Client: How can a nanobody grip a site where greasy side chains lie among charges and exposed loop backbone? That is the problem on the molybdopterin synthase sulfur carrier subunit from Eubacteriales.

Target sequence: MSGGGCMVTVKIFGVARLRAGTGTFRCDENEVKNIDGLLNRIPNTTRKEAKDLVVLVNGNPAGRHRSLKDGDEVALLAPAGGG

Starting nanobody: QVKLEESGGGLVQAGGSLRLSCAASGRSFGIRIVGWFRQTPGKERELVAAIAIRSDGTHYADSVKGRFTISRDNAKSTVYLQMNSLKPEDTAVYYCAALYSGGDTGYWGPGTQVTVSS

A model of the two together, with the target as the first chain:
């Protein structure tokens, strides 16, 4: 069985979007167990930068230990501006 | 604790405008972002617009870019959402939220209804 298993859709906003080079990406739920794992997969983004993001799962604030499941939509908002 | 209260909602015809206000009271220490979200029955809340407190950097959902503007008046601890060129699809309860980095909590207002008739 190949192809995408379960999917988590990630939307990136603000200067974090420009830094990452994309406004969205998808993660395989089986490869990313929680938000902390997701934060390690943001393109061109250091762990320090990723940990500074405000994270929403399905419109609700979420911490790094929040588990992810198929169909979750994650929004990442940059709190420090893109000065 | 911070308390948020939205105002400015109501009934408006398509093509019209509304300005929502989110007034904050209490301690806002540690808040990184204030955002507007909307929700229709049976659906998850979706981000509409957000503003970063320190930089005033803004974020918009693609569906509202060019029509909605988020802004802030620091002296009054108030965040505004100017909604122009309203469409029936914008009909929803609009919520203001104050959000933290890395946290699993946030502060939400009770919501204000926006209804756009054709």

Consultant: The structures and binding effects here are computed, not measured, and may be mistaken. Numbering runs sequentially along each chain, without an antibody scheme. Each variant is compared with the reference, the best design so far.

Client: The binder's Arg32 forms a salt bridge with target Asp52 and touches Pro79, while its Asp104 rests on Ala62. Does R32L+D104E improve binding?

Consultant: No, predicted binding is worse. No reliable pose emerges, so contacts cannot explain why.

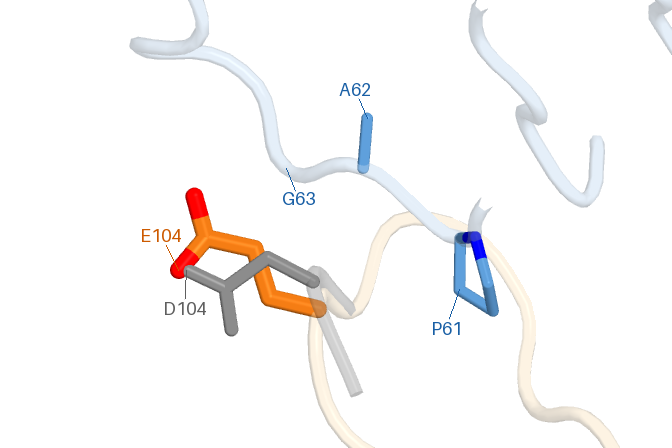
D104E near target Pro61, Ala62 and Gly63, with the old side chain gray, the new one orange and target residues blue. Dashes in these pictures mark polar contacts in a single prediction; the description keeps to bonds found in a majority of the models.

Client: Binder Gly102, in CDR3, makes a backbone hydrogen bond with target Leu53. After G102L, does the binder attach better?

Consultant: Yes, it is predicted to attach better, and this becomes the reference. Leucine keeps that bond and packs against target Leu39 and Lys51. It probably covers nonpolar surface that glycine leaves bare, including lysine's hydrocarbon stem.

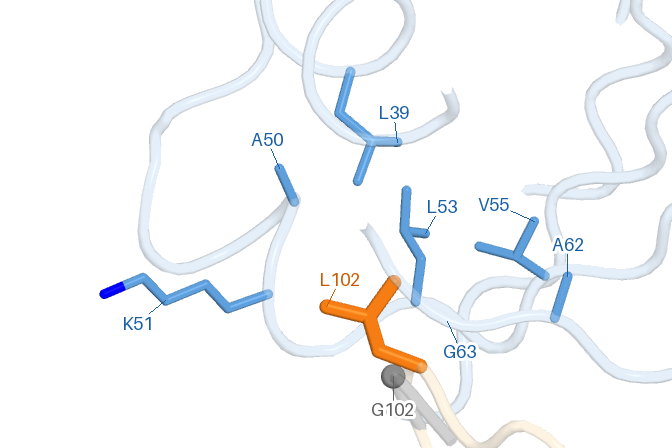
G102L beside target Leu39, Lys51 and Leu53.

Client: Binder Arg32 still pairs with target Asp52, Ile33 contacts Val54, Leu77 and Pro79, and Ser55 bonds to Gly81's backbone. Tell me whether R32F+I33Y+S55Q gains or loses affinity.

Consultant: It loses predicted affinity. Phe32 lies against target Asp52 and Val54, Tyr33 bonds to Ala78's backbone, and Gln55 only grazes the target. The binder's Ala52 and His59 also lose contacts, so the rings may crowd their neighbors.

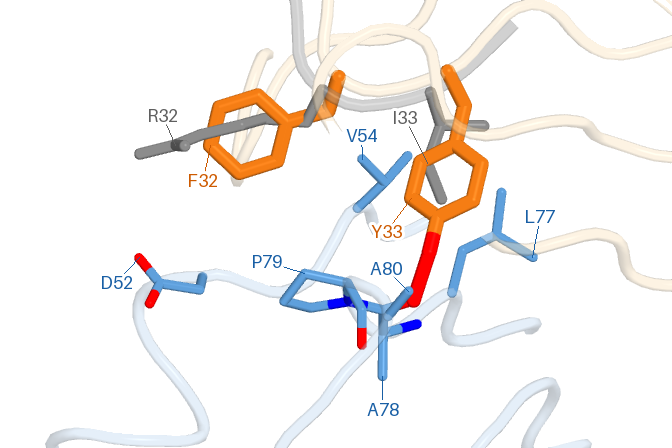
I33Y and R32F near target Asp52, Val54, Leu77, Ala78 and Pro79.

Client: Binder Ser101 touches target Asp52 and hydrogen-bonds to its backbone. How does binding shift, if at all, with S101V?

Consultant: It hardly shifts in the prediction, so serine stays. Valine gives up the bond but packs against target Asp52 and Leu53, apparently an even trade.

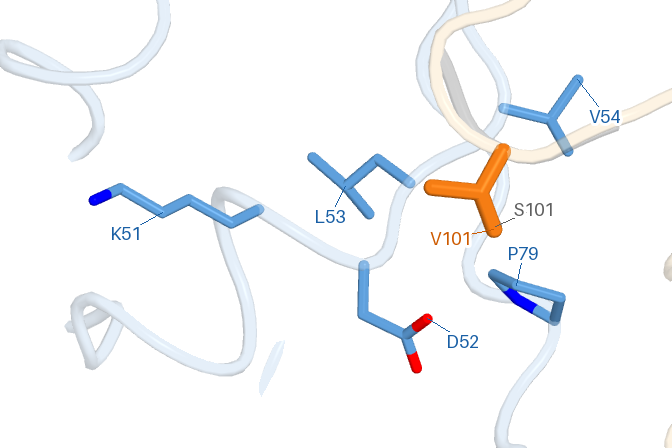
S101V beside target Asp52 and Leu53.

Client: Binder Asp104 now bonds to target Gly63's backbone, and Gly106 has no steady contact. Does D104H+G106K improve binding?

Consultant: No, it makes predicted binding far worse, with no dependable pose. Removing an acid and replacing a flexible glycine could disturb CDR3, but the cause is unresolved.

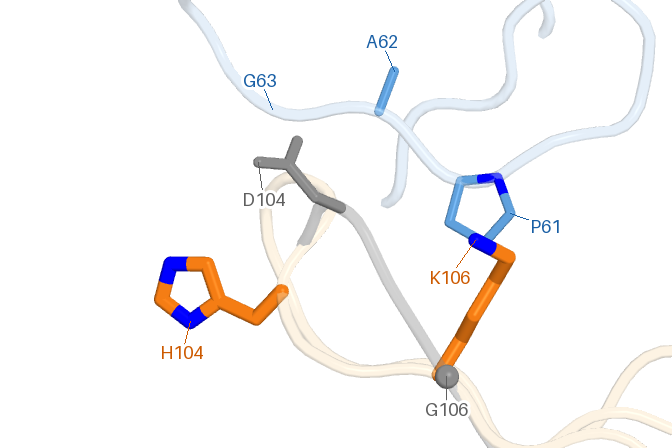
D104H and G106K overlaid on the earlier pose, near target Pro61, Ala62 and Gly63.

Client: Binder His59, in CDR2, contacts target Phe13 and Leu77 and bonds to Ala78's backbone. Arg32 retains its salt bridge. Does the binder attach better after R32A+H59L?

Consultant: Yes, it is expected to, and both substitutions enter the reference. Ala32 keeps only the contact with target Pro79, while Leu59 nestles against Phe13, Gly14 and Leu77. Leucine plausibly suits that greasy patch, though the credit cannot be divided. The salt bridge appears dispensable.

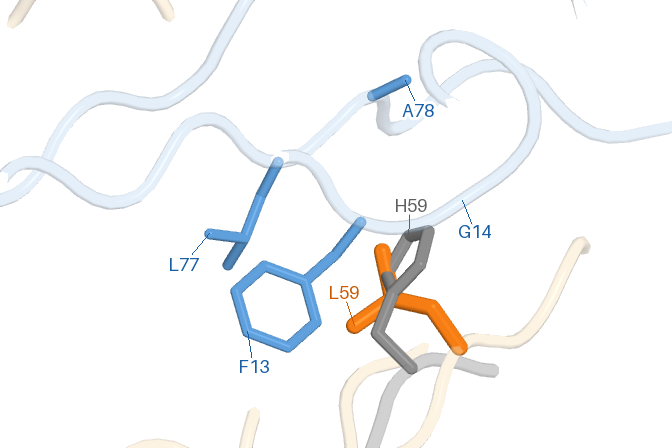
H59L among target Phe13, Gly14, Leu77 and Ala78.

Client: Binder Asp56 has no lasting target contact. Does D56P gain or lose affinity?

Consultant: Neither; predicted affinity is about unchanged, and aspartate stays. Proline merely brushes target Ala80, probably too peripheral to matter.

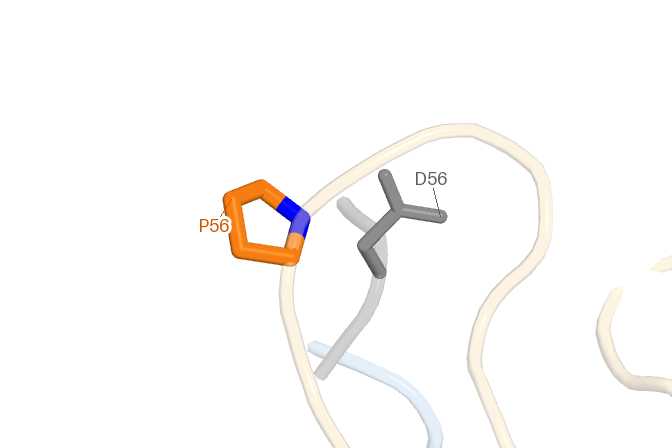
D56P, with no target residue close enough to draw.

Client: Binder Leu99 packs against target Val54 and Pro61, Tyr100 grazes Val54, and Asp104 skims Pro61 through Gly63. How does binding shift with L99W+Y100F+D104N?

Consultant: It shifts sharply downward in the prediction, and no pose is trustworthy. Tryptophan may be too bulky for leucine's place, but the substitutions are not separated.

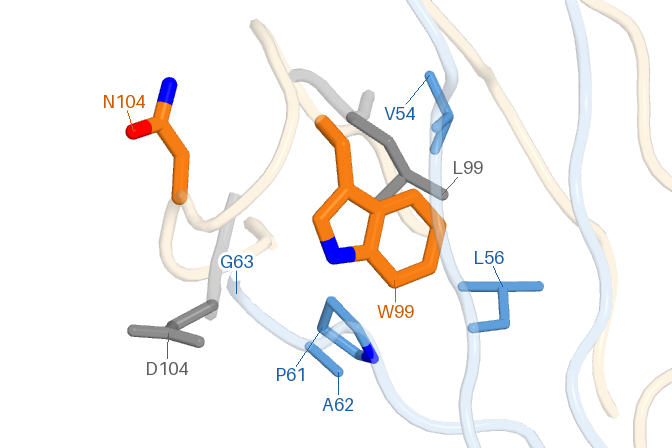
L99W and D104N near target Val54, Leu56, Pro61 and Ala62.

Client: Binder Leu59 sits against target Phe13, Gly14 and Leu77, and Tyr100 just reaches Val54. Does L59Y+Y100L improve binding?

Consultant: No, predicted binding is worse. Tyr59 bonds to the backbone of target Ala78 and Gly82 but leaves Gly14, and Leu100 remains marginal. Binder Arg45 loses its bond to target Asn60, while binder Asp62 gains a salt bridge with Lys11. The new polar contacts apparently do not compensate.

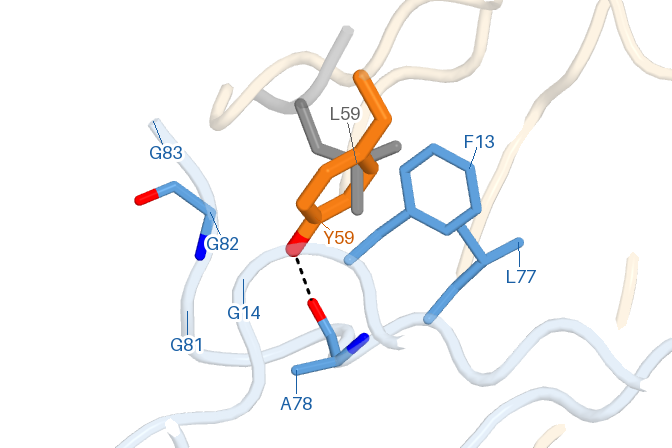
L59Y near target Phe13, Gly14, Leu77, Ala78 and Gly82.

Client: Binder Leu99 rests on target Val54 and Pro61. Leu102 contacts Leu39, Lys51 and Arg64 and bonds to Leu53. Does the binder attach better after L99N+L102I?

Consultant: No, it is predicted to attach far less well, without a credible pose. Asparagine puts a polar group against nonpolar surface, and isoleucine branches close to the backbone; either could be responsible.

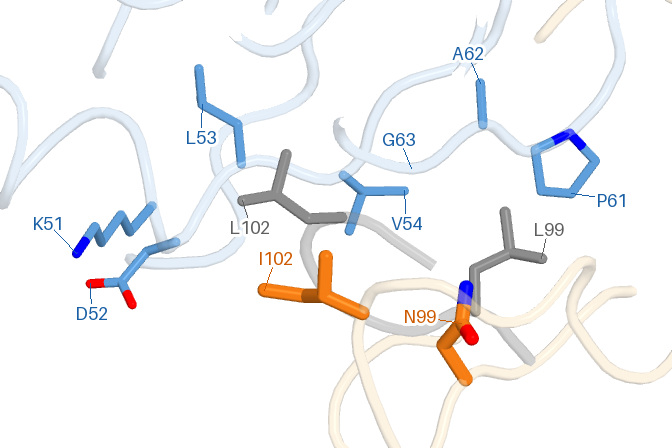
L102I and L99N overlaid on the earlier pose, near target Lys51, Leu53, Val54 and Pro61.

Client: Binder Leu59 covers the target's Phe13 patch, and Leu99 covers Val54 and Pro61. Does L59P+L99Y gain or lose affinity?

Consultant: It loses a great deal of predicted affinity, and the pose is unresolved. Proline could distort the binder's backbone, or tyrosine could overfill its space.

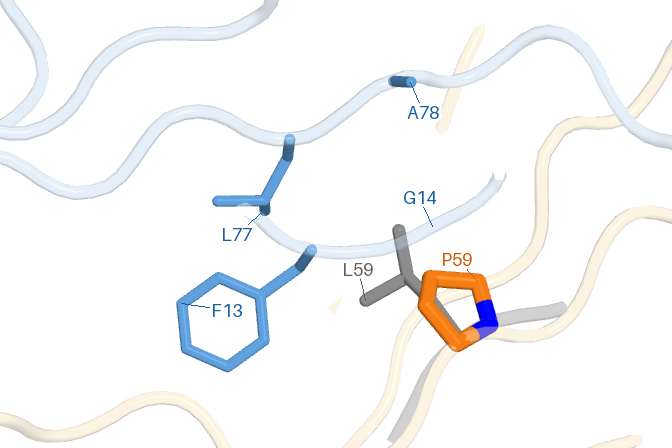
L59P overlaid on the earlier pose, near target Phe13, Gly14 and Leu77.

Client: How does binding shift with L59G alone, replacing the leucine against target Phe13, Gly14 and Leu77?

Consultant: Computed binding shifts downward. Glycine scarcely reaches Phe13 and Gly14 and loses Leu77. Although binder Ile33 regains contact with Leu77, the patch seems to need a side chain from position 59.

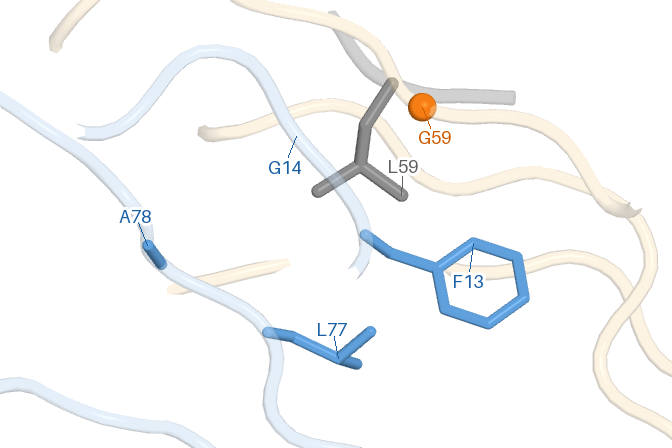
L59G near target Phe13, Gly14 and Leu77.

Client: Binder Ile33 contacts target Val54 and Pro79, Gly57 grazes Gly81, and Gly103 makes a backbone bond with Ala62. Does I33M+G57T+G103S improve binding?

Consultant: Yes, predicted binding improves, making this the reference. Met33 adds target Leu77 to its contacts, Thr57 bonds to Gly81's backbone, and Ser103 preserves the Ala62 bond. Methionine's flexible reach and threonine's hydroxyl may both help, but neither is isolated.

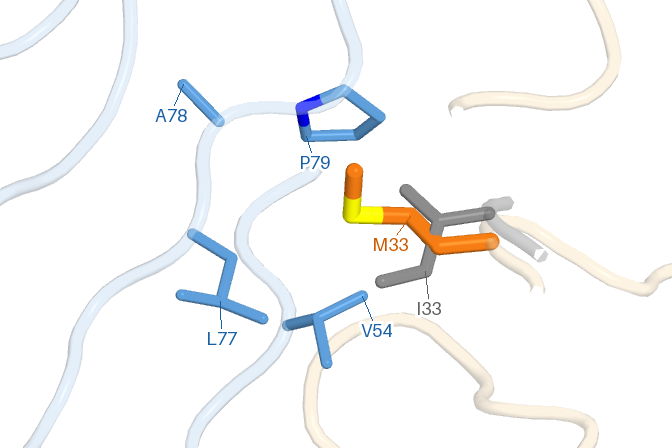
I33M beside target Val54, Leu77 and Pro79.

Client: Binder Leu59 still meets target Phe13, Gly14 and Leu77. Does the binder attach better after L59Y by itself?

Consultant: No, it is modelled to attach less well. Tyrosine touches Phe13, Gly14 and Ala78 and bonds to Ala78's backbone, but loses Leu77. Leucine's nonpolar shape probably fits better than the ring, even with that added bond.

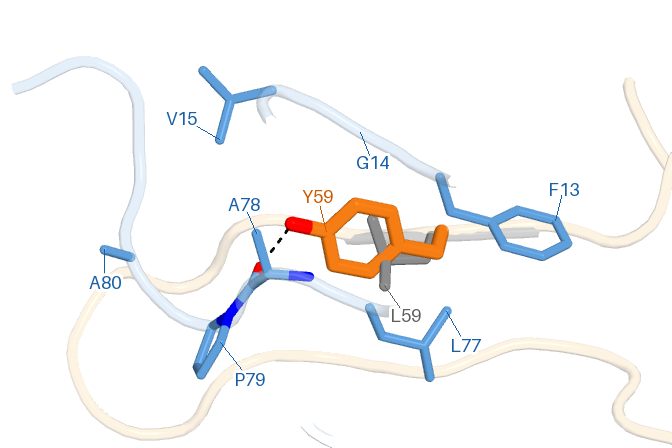
L59Y near target Phe13, Gly14, Leu77 and Ala78.

Client: Binder Ser55 now bonds to target Pro79's backbone. Does S55M gain or lose affinity?

Consultant: Neither, by prediction, so serine remains. Methionine drops the bond and only skims target Pro79 and Ala80, suggesting this edge contact contributes little.

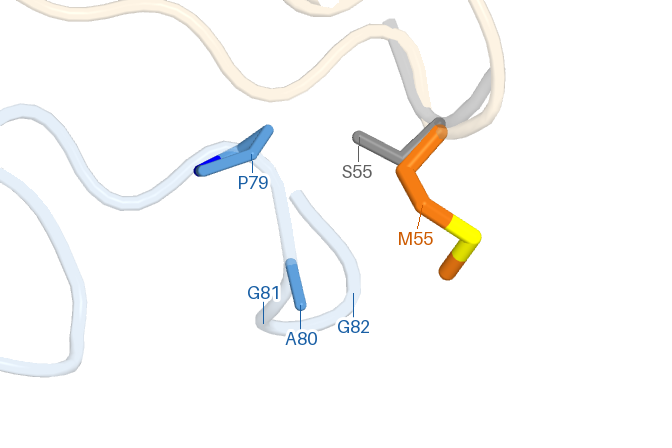
S55M near target Pro79, Ala80 and Gly81.

Client: Binder Leu59 keeps its Phe13 patch on the target, and Leu99 touches Val54. How does binding shift with L59I+L99Y?

Consultant: It shifts far downward in the model, and the binder moves. Ile59 retains target Phe13 and Leu77, but Tyr99 leaves Val54 for Pro61. Binder Met33 and Ala52 lose Pro79, and Leu47 loses Leu77, despite new polar contacts with target Lys51 and Asp52. Tyrosine's bulk may force the move, though isoleucine could contribute.

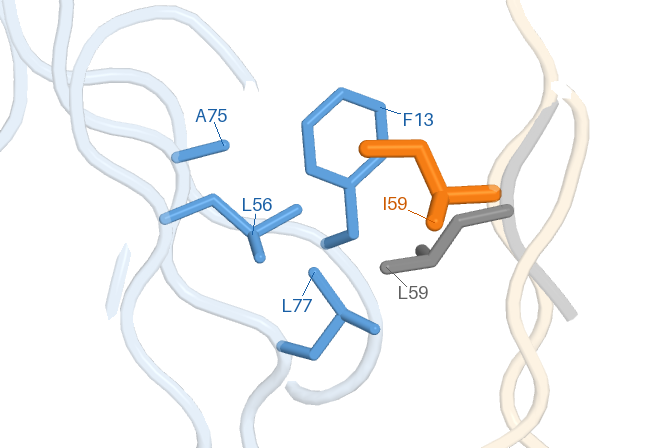
L59I near target Phe13, Leu56 and Leu77, with the old binder overlaid on the new pose.

Client: Binder Met33 spans target Val54, Leu77 and Pro79. Leu102 contacts Leu39, Lys51 and Arg64 and bonds to Leu53, and Thr105 brushes Pro61. Does M33F+L102D+T105W improve binding?

Consultant: No, predicted binding is worse. Phe33 adds target Ala78, and Trp105 stays peripheral. Asp102 forms a salt bridge with Arg64 but abandons Leu39, Lys51 and Leu53, and binder Ser101 loses its bond to Asp52. The charge pair probably cannot replace leucine's packing, though the other substitutions may share the blame.

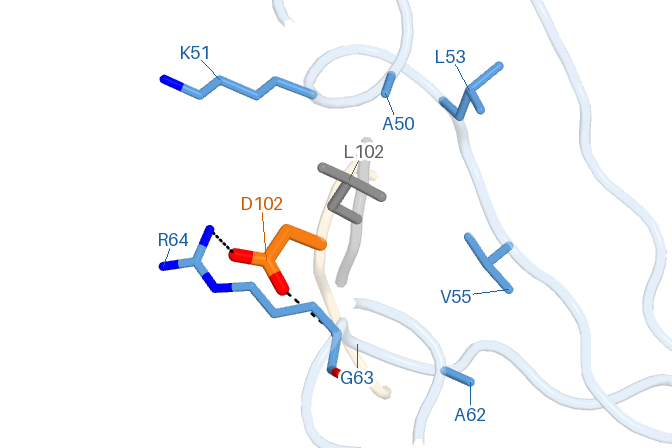
L102D near target Lys51, Leu53 and Arg64.

Client: Binder Asp104 rests on target Ala62. Does the binder attach better after D104N?

Consultant: No, predicted attachment is about as before, and aspartate stays. Asparagine makes the same contact, so the charge seems unimportant. That points suspicion in L99W+Y100F+D104N toward the other substitutions.

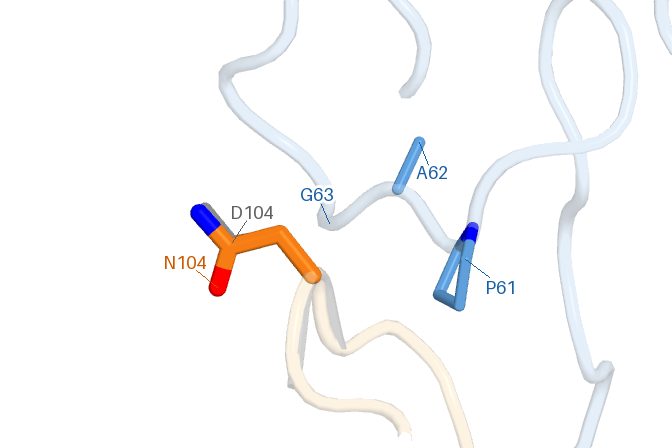
D104N near target Pro61, Ala62 and Gly63.

Client: Which design is best overall?

Consultant: The one carrying R32A+I33M+G57T+H59L+G102L+G103S. It is predicted to bind far better than the start, with a confidently modelled interface.

Final sequence: QVKLEESGGGLVQAGGSLRLSCAASGRSFGIAMVGWFRQTPGKERELVAAIAIRSDTTLYADSVKGRFTISRDNAKSTVYLQMNSLKPEDTAVYYCAALYSLSDTGYWGPGTQVTVSS

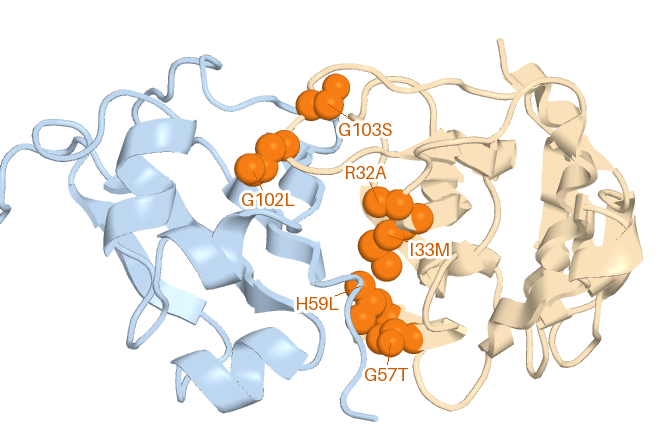
The final complex, with the target pale blue, the binder pale orange and side chains that differ from the start as orange spheres.

Client: What does this target want from a binder?

Consultant: The predictions favor aliphatic side chains on its nonpolar patches. The best-supported are binder Leu102 against target Leu39, Lys51 and Arg64, and Leu59 against Phe13, Gly14 and Leu77. They also favor keeping Leu99 on Val54, although it is never changed alone, and Met33 across Val54, Leu77 and Pro79, although it arrives with other substitutions.

Around these, the favored design hydrogen-bonds to target backbone, from binder positions 102 and 103 to Leu53 and Ala62 and from Thr57 to Gly81. Its framework Phe37, Leu47 and Trp108 cover target Leu56, Leu77 and Pro61. Binder positions 55, 56, 101 and 104 each tolerate a substitution without benefit, and alanine suffices at 32.

The predictions argue against tyrosine or glycine at 59 and, less directly, against aromatic or polar residues at 99, rings at 33, and trading leucine's packing at 102 for a salt bridge.